# Side-Chain Changes in a Minibinder for an Archaeal GTP-Binding Protein

The target was a GTP-binding protein from Archaea.

Target sequence: MTNVGLLGDVSVGKTSILRLFVRYLNKGDIENVEGGRKCTVVKTDFSGEATIPGGDKENKLNEKETKTIHPNRLVFREDDTNKAHTIFAPGGDRKRAVVKMGIITISRIATQVIAVFSCDRELDEQFEFFNDVRFFPDKIYVAINKIDLLEGDRDGKLDEMQEKINKFFEKRKIGINEYFYTCGETIDNFEEVEKFNNHVAEMILKITTTH

Starting binder sequence: QKPLTEEQLEELYVLRFEISVLKEYLHKHRDEYIYLKSQGDKSDPVIEYEEIQAYLKNKQEEYERTKNNQ

Predicted starting complex, target first:
């Protein structure tokens, strides 16, 4: 059983990545990617995503009933081996104490970490999230998400992002095993969408099943 | 009565860490909370402290139910 922390700032696409992977599992598409195999969804819990939005409109005037946080959670099983794996992603607003508690909990229990960064925001803002991560494995994985939003010299921009990310984690004495380039959305106007959607599934399978 | 499954044992492991983190928070902010509450303060720090108290209670109950295979 592998516990994976999917960590990253608000709006980097953590929930989209999880939901896309769940869709691959439910539709059987997971078998068709590199390293693909039969897997079954055991449990999903996305209540952390629902703590603030429209589901709380009737509670917007009563702050005493503010919902507790729940990290987003997926448990899935490899059918051939019967091995189960859990992916945790904290809720969005780390300014809230209850969200910070989720980040700390995940950092204590995760044996593998995927640090998620998005292409559409300044890395310095995204690095701030990791100040609330109390524990890291010696080596982590990095996903550069929202690849569809890079315009122009994609390779050059990715090299620049990777250099900055390398420096950030090197200062913390954390190694990086591998980078993944992903898109967590099914976008009609992005020609390579299937390739980078597949990278989401391939990334999660590789990280959960090789340990 | 029945032995716990591997999945239930893993849930207890996760619950222990969740409970520990929540207890650390409450310990760290206890004096601030007591002061603000005594002043009749109803701002975010007071609300969040009470929210985490309730969340801790729920997690402790979940732990006991799972431990007792309920």

All structures and binding outcomes described here were predicted by computer, not measured.

## 1. V21M/I47R

The first variant lengthened binder V21 in helix 1 and replaced the hydrophobic I47 in helix 2 with arginine. Their original contacts were unknown, because the starting design could not be placed reliably on the target. The variant scored below the start, which remained the current lead. Its placement was also uncertain, leaving the loss unexplained.

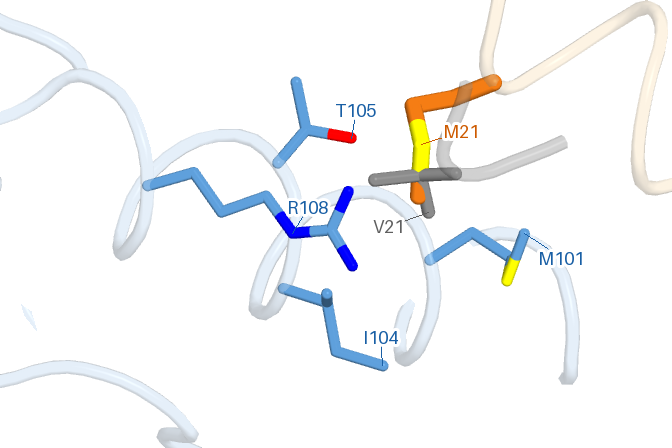
V21M near target M101, I104, T105 and R108, with the old side chain gray, the new one orange and target residues blue. These views use one predicted model apiece and draw its polar contacts as dashes; only those that persist from model to model count as bonds in the text.

## 2. V14M/V21N

Two valines in binder helix 1, neither with known contacts, became methionine and asparagine. Predicted binding was weaker, and both changes were dropped. The model again gave no dependable arrangement from which to infer a cause.

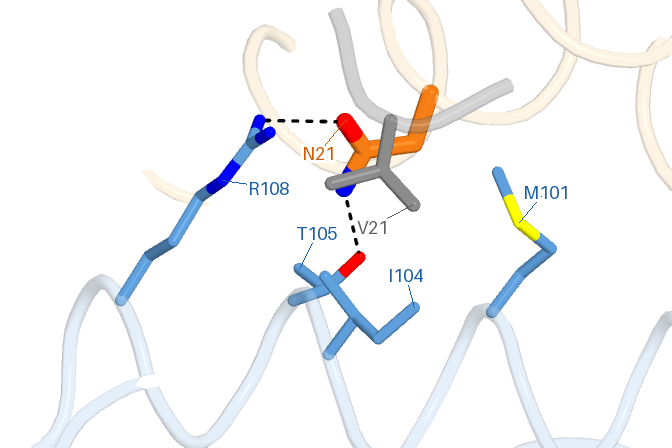
V21N beside target M101, I104, T105 and R108.

## 3. E48W/Y55N

Binder helix 2 gained an aromatic side chain at position 48 and lost one at 55. What the original residues touched was uncertain. The pair scored below the current lead and was discarded, with no trustworthy structure to show why.

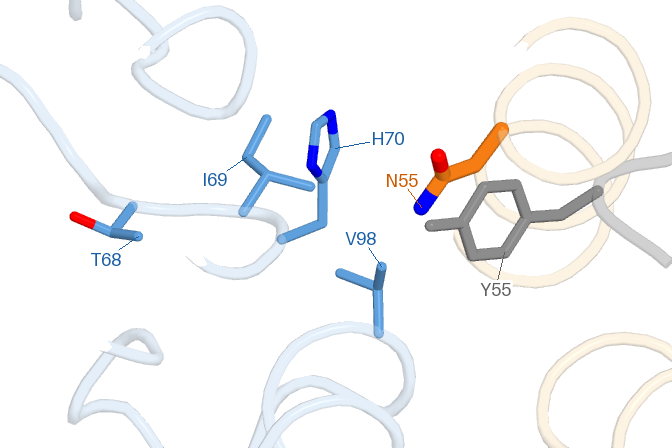
Y55N with target T68, I69, H70 and V98.

## 4. E51Q

Binder E51 in helix 2, whose partners were likewise unknown, became its neutral amide counterpart. This change weakened predicted binding and was not kept. Without a reliable pose, the loss could not be tied to any contact.

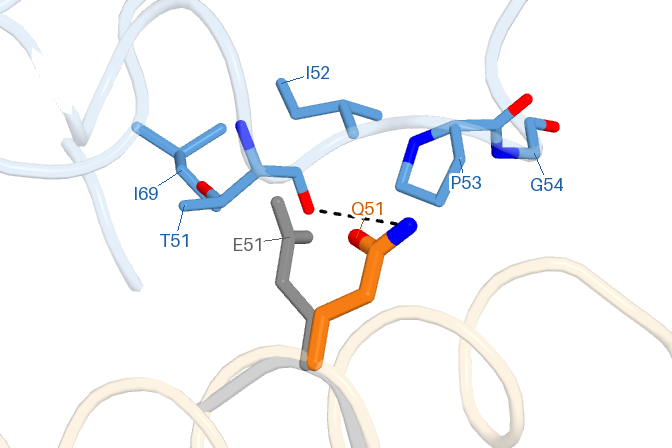
E51Q near target T51, I52, P53, G54 and I69, with the old binder laid onto the new pose.

## 5. E10N

In binder helix 1, E10, which had no assignable contacts, was replaced by the shorter, uncharged asparagine. The variant scored far above the start and became the current lead.

The binder now took a well-defined position, with its N10 lying against target M1 and hydrogen bonding to target N3. An amide can both donate and accept hydrogen bonds, which may have suited the target's amino-terminal segment better than a longer carboxylate did.

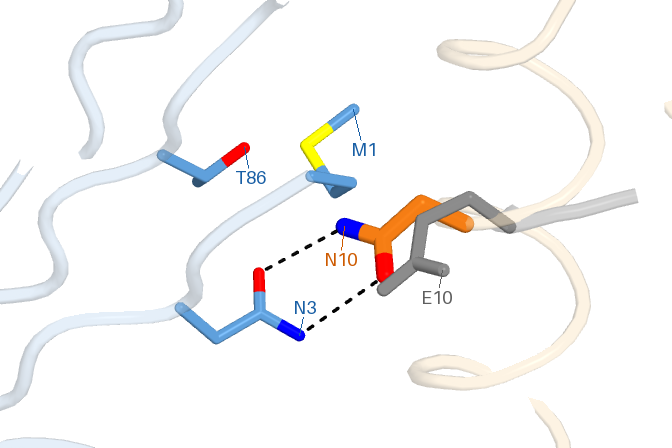
E10N with target M1, N3 and T86.

## 6. E48D

Binder E48 in helix 2 rested against target A97 and hydrogen bonded to its backbone. Shortening it to aspartate strengthened predicted binding, and the change was carried forward.

D48 kept the packing but lost the hydrogen bond, while binder E7 gained contact with target V75. The shorter side chain may have let the binder settle more favorably overall.

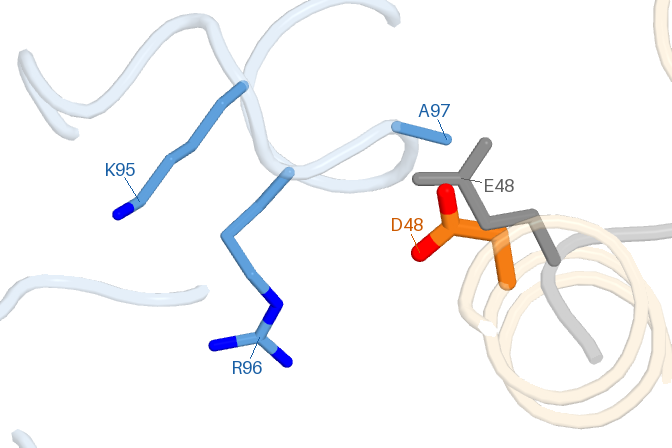
E48D beside target K95, R96 and A97.

## 7. E18V

Valine replaced binder E18, a helix 1 residue lying against target T105. Predicted binding was far weaker, so the current lead kept its glutamate.

V18 still touched target T105, and the contacts did not explain the loss. One possibility is that valine, branched at its beta carbon, supported the helix less well.

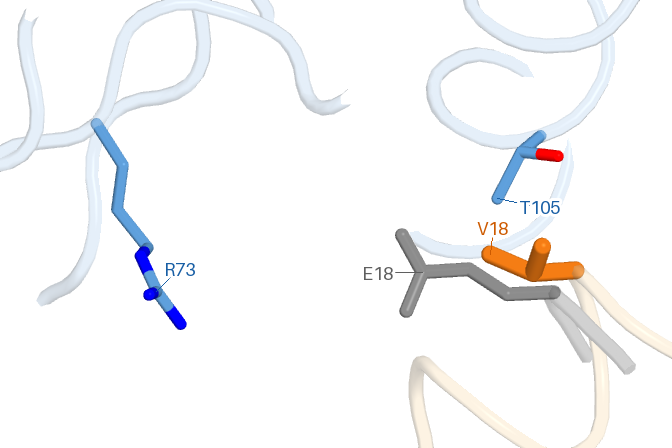
E18V with target R73 and T105.

## 8. L22A/I52S

This variant trimmed two bulky binder residues: L22 in helix 1, which contacted target M101, and I52 in helix 2, which met target A97 and V98. It scored above the current lead and replaced it.

A22 only grazed target M101, and S52 lightly brushed target A97, V98 and M101. Binder Y55, however, now packed against target M101. Removing bulk may have made room for this target helix, although neither change could be credited separately.

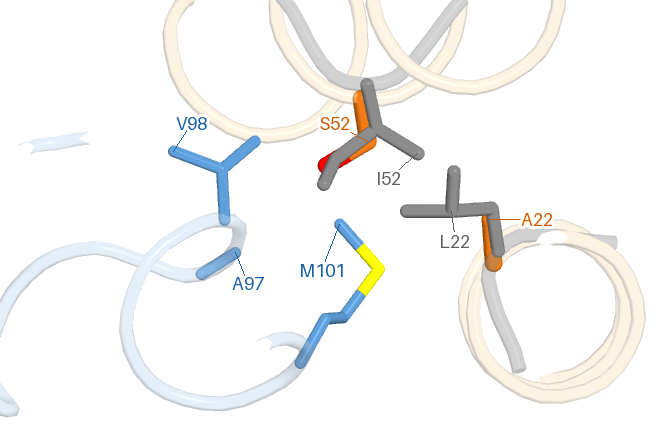
L22A/I52S around target A97, V98 and M101.

## 9. A22V

Binder A22, in marginal contact with target M101, was enlarged to valine. The result scored below the current lead, and alanine stayed.

The binder shifted, bringing V22 against target H70. Binder V21 moved from target I104 to T105, and binder F17 and E18 lost target R108 and T105, respectively. Contacts gained by binder E24 and Y25 apparently did not compensate. Position 22 seemed to have little room for a branched side chain in the earlier pose.

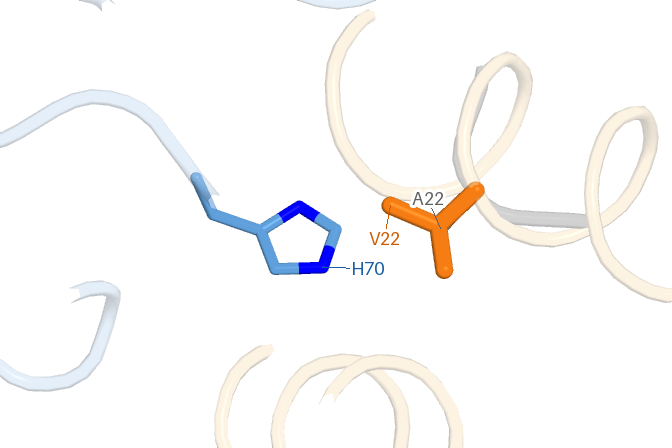
A22V near target H70, with the old binder superimposed on the new pose.

## 10. V14L/E51L

Leucine replaced both binder V14, which touched target F88 and I109, and binder E51, which formed a salt bridge with target R96 and lay against target V98. Predicted binding was about the same, and the current lead was retained.

In a shifted pose, L14 met target R73, T86 and F88, while L51 met target A50 and I69. Binder E11 gained a salt bridge to target R73, but binder N10 lost its hydrogen bond and binder E18 approached the like-charged target D45. Gains and losses probably offset each other.

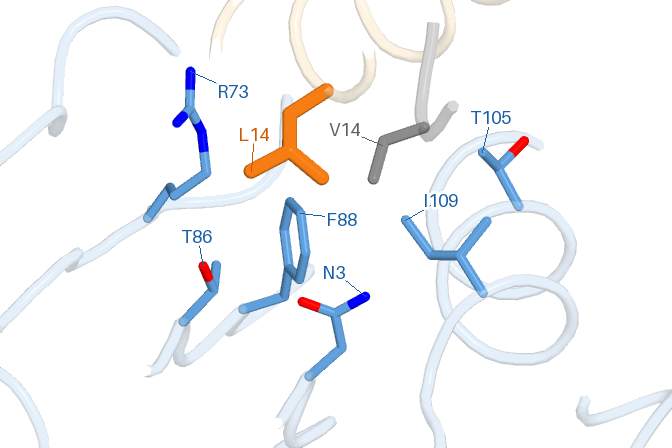
V14L among target R73, T86, F88, T105 and I109.

## 11. E11D/D48N

Binder E11 in helix 1, salt-bridged to target K43, was shortened, and binder D48, resting on target A97, was neutralized. The variant scored roughly level with the current lead and was not adopted.

D11 paired with both K43 and R73 of the target. N48 kept its packing and hydrogen bonded to the backbone of target K95 and A97. These added polar contacts brought no evident benefit, perhaps because they replaced similarly favorable interactions with water.

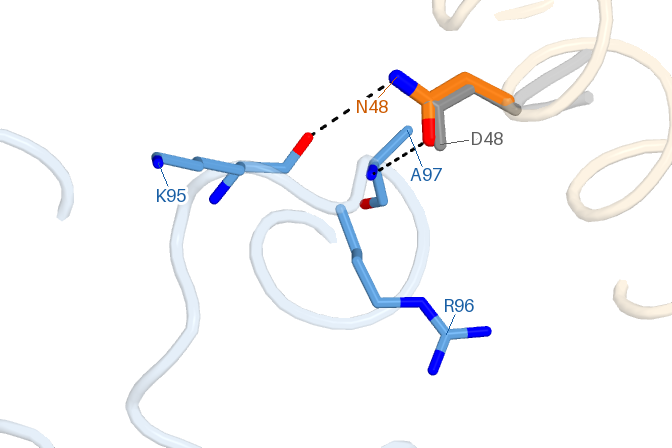
D48N beside target K95, R96 and A97.

## 12. Y25F

This change removed the hydroxyl from binder Y25 in helix 1, which lay against target A97 and M101. Predicted binding weakened, and tyrosine was kept.

F25 held those contacts and added target V98, but the binder moved. Its V14, F17 and E18 lost target I109, R108 and T105, respectively, and E18 neared the acidic target D45. That rearrangement may account for the loss, though the contacts did not reveal why the hydroxyl mattered.

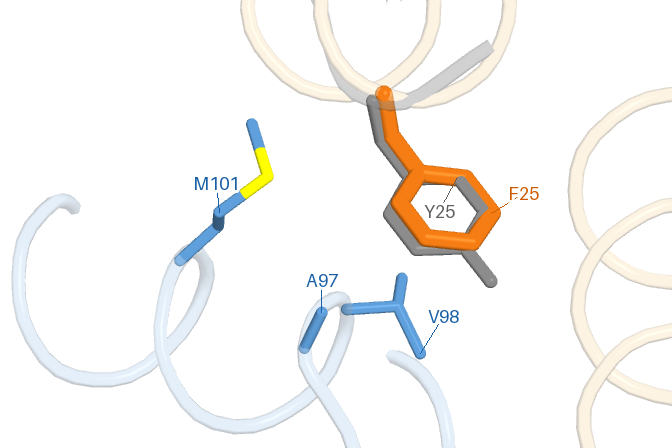
Y25F with target A97, V98 and M101, the old binder overlaid on the new pose.

## 13. E51H

Histidine took the place of binder E51, the partner of target R96 and V98. Predicted binding hardly changed, leaving the current lead in place.

The pose shifted, and H51 hydrogen bonded to the backbone of target S47 and G48 while packing against target G48, A50 and I69. Binder E11 also gained a salt bridge to target R73. These interactions may have balanced the loss of contacts with target R96, R108 and I109.

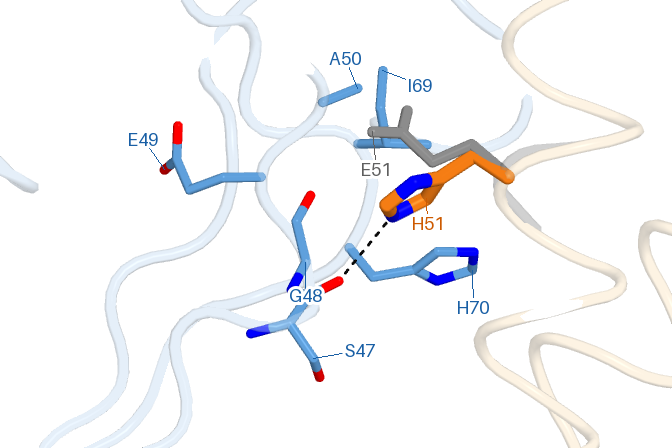
E51H near target S47, G48, A50 and I69, with the old binder laid onto the new pose.

## 14. D48S

Binder D48, packed against target A97, was reduced to serine. This variant scored far below the current lead and was set aside.

S48 scarcely reached target A97. Together with the earlier variants, this suggested a preferred size: glutamate was longer than ideal and serine too short, whereas aspartate, and apparently asparagine, fitted.

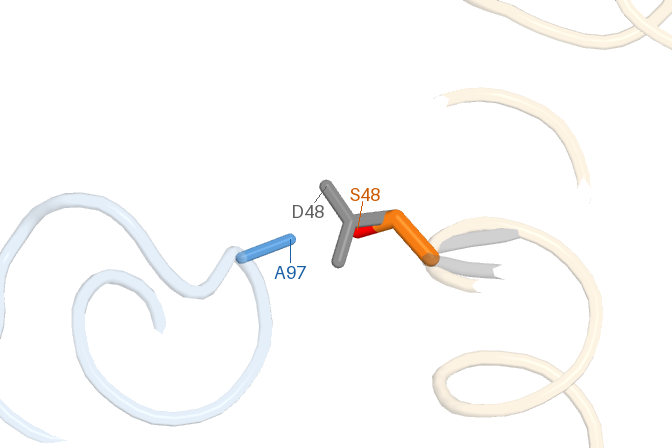
D48S beside target A97, with the old binder superimposed on the new pose.

## 15. F17V/V21L

In binder helix 1, F17, which contacted target R108 and I109, was made smaller, while V21, which contacted target M101 and I104, was enlarged. The pair scored about even with the current lead and was not carried forward.

V17 touched target T105, R108 and I109, and L21 touched target I104 and T105. This helical surface seemed to accept different hydrophobic shapes, although one change could have masked the other.

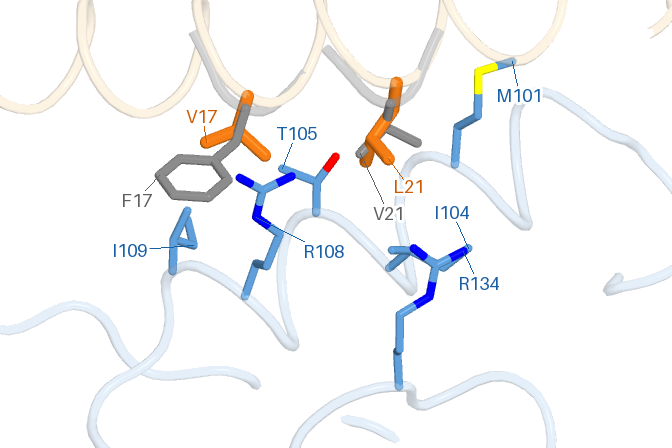
F17V/V21L along target M101, I104, T105, R108 and I109.

## The final design and what the predictions favor

The best design was variant 8, which carried E10N/L22A/E48D/I52S. It scored far above the start, and its interface was modelled with confidence.

Final binder sequence: QKPLTEEQLNELYVLRFEISVAKEYLHKHRDEYIYLKSQGDKSDPVIDYEESQAYLKNKQEEYERTKNNQ

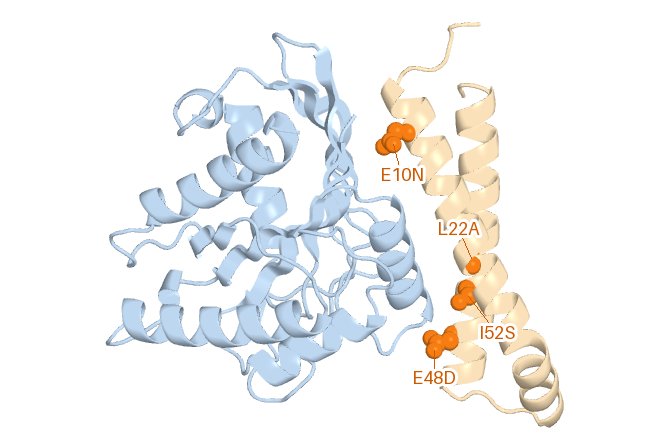
The final complex, with the target pale blue, the binder pale orange and side chains that differ from the start as orange spheres.

The predictions favor a largely hydrophobic binder face, formed by Y13, V14, F17, V21, Y25 and Y55, against target F88 and the helical surface from A97 to I109. Around it, binder E11, E24, E51 and E62 formed salt bridges with target K43, R134, R96 and R73, respectively. Not all were tested, and E51 could be exchanged with little predicted cost when the pose shifted.

The clearest preferences in the binder are for a short amide at position 10, facing target M1 and N3, and an aspartate-sized side chain at 48, against target A97. The predictions also favor glutamate at 18, tyrosine at 25, and small residues at 22 and 52 in combination. They disfavor valine at 18 or 22, phenylalanine at 25 and serine at 48.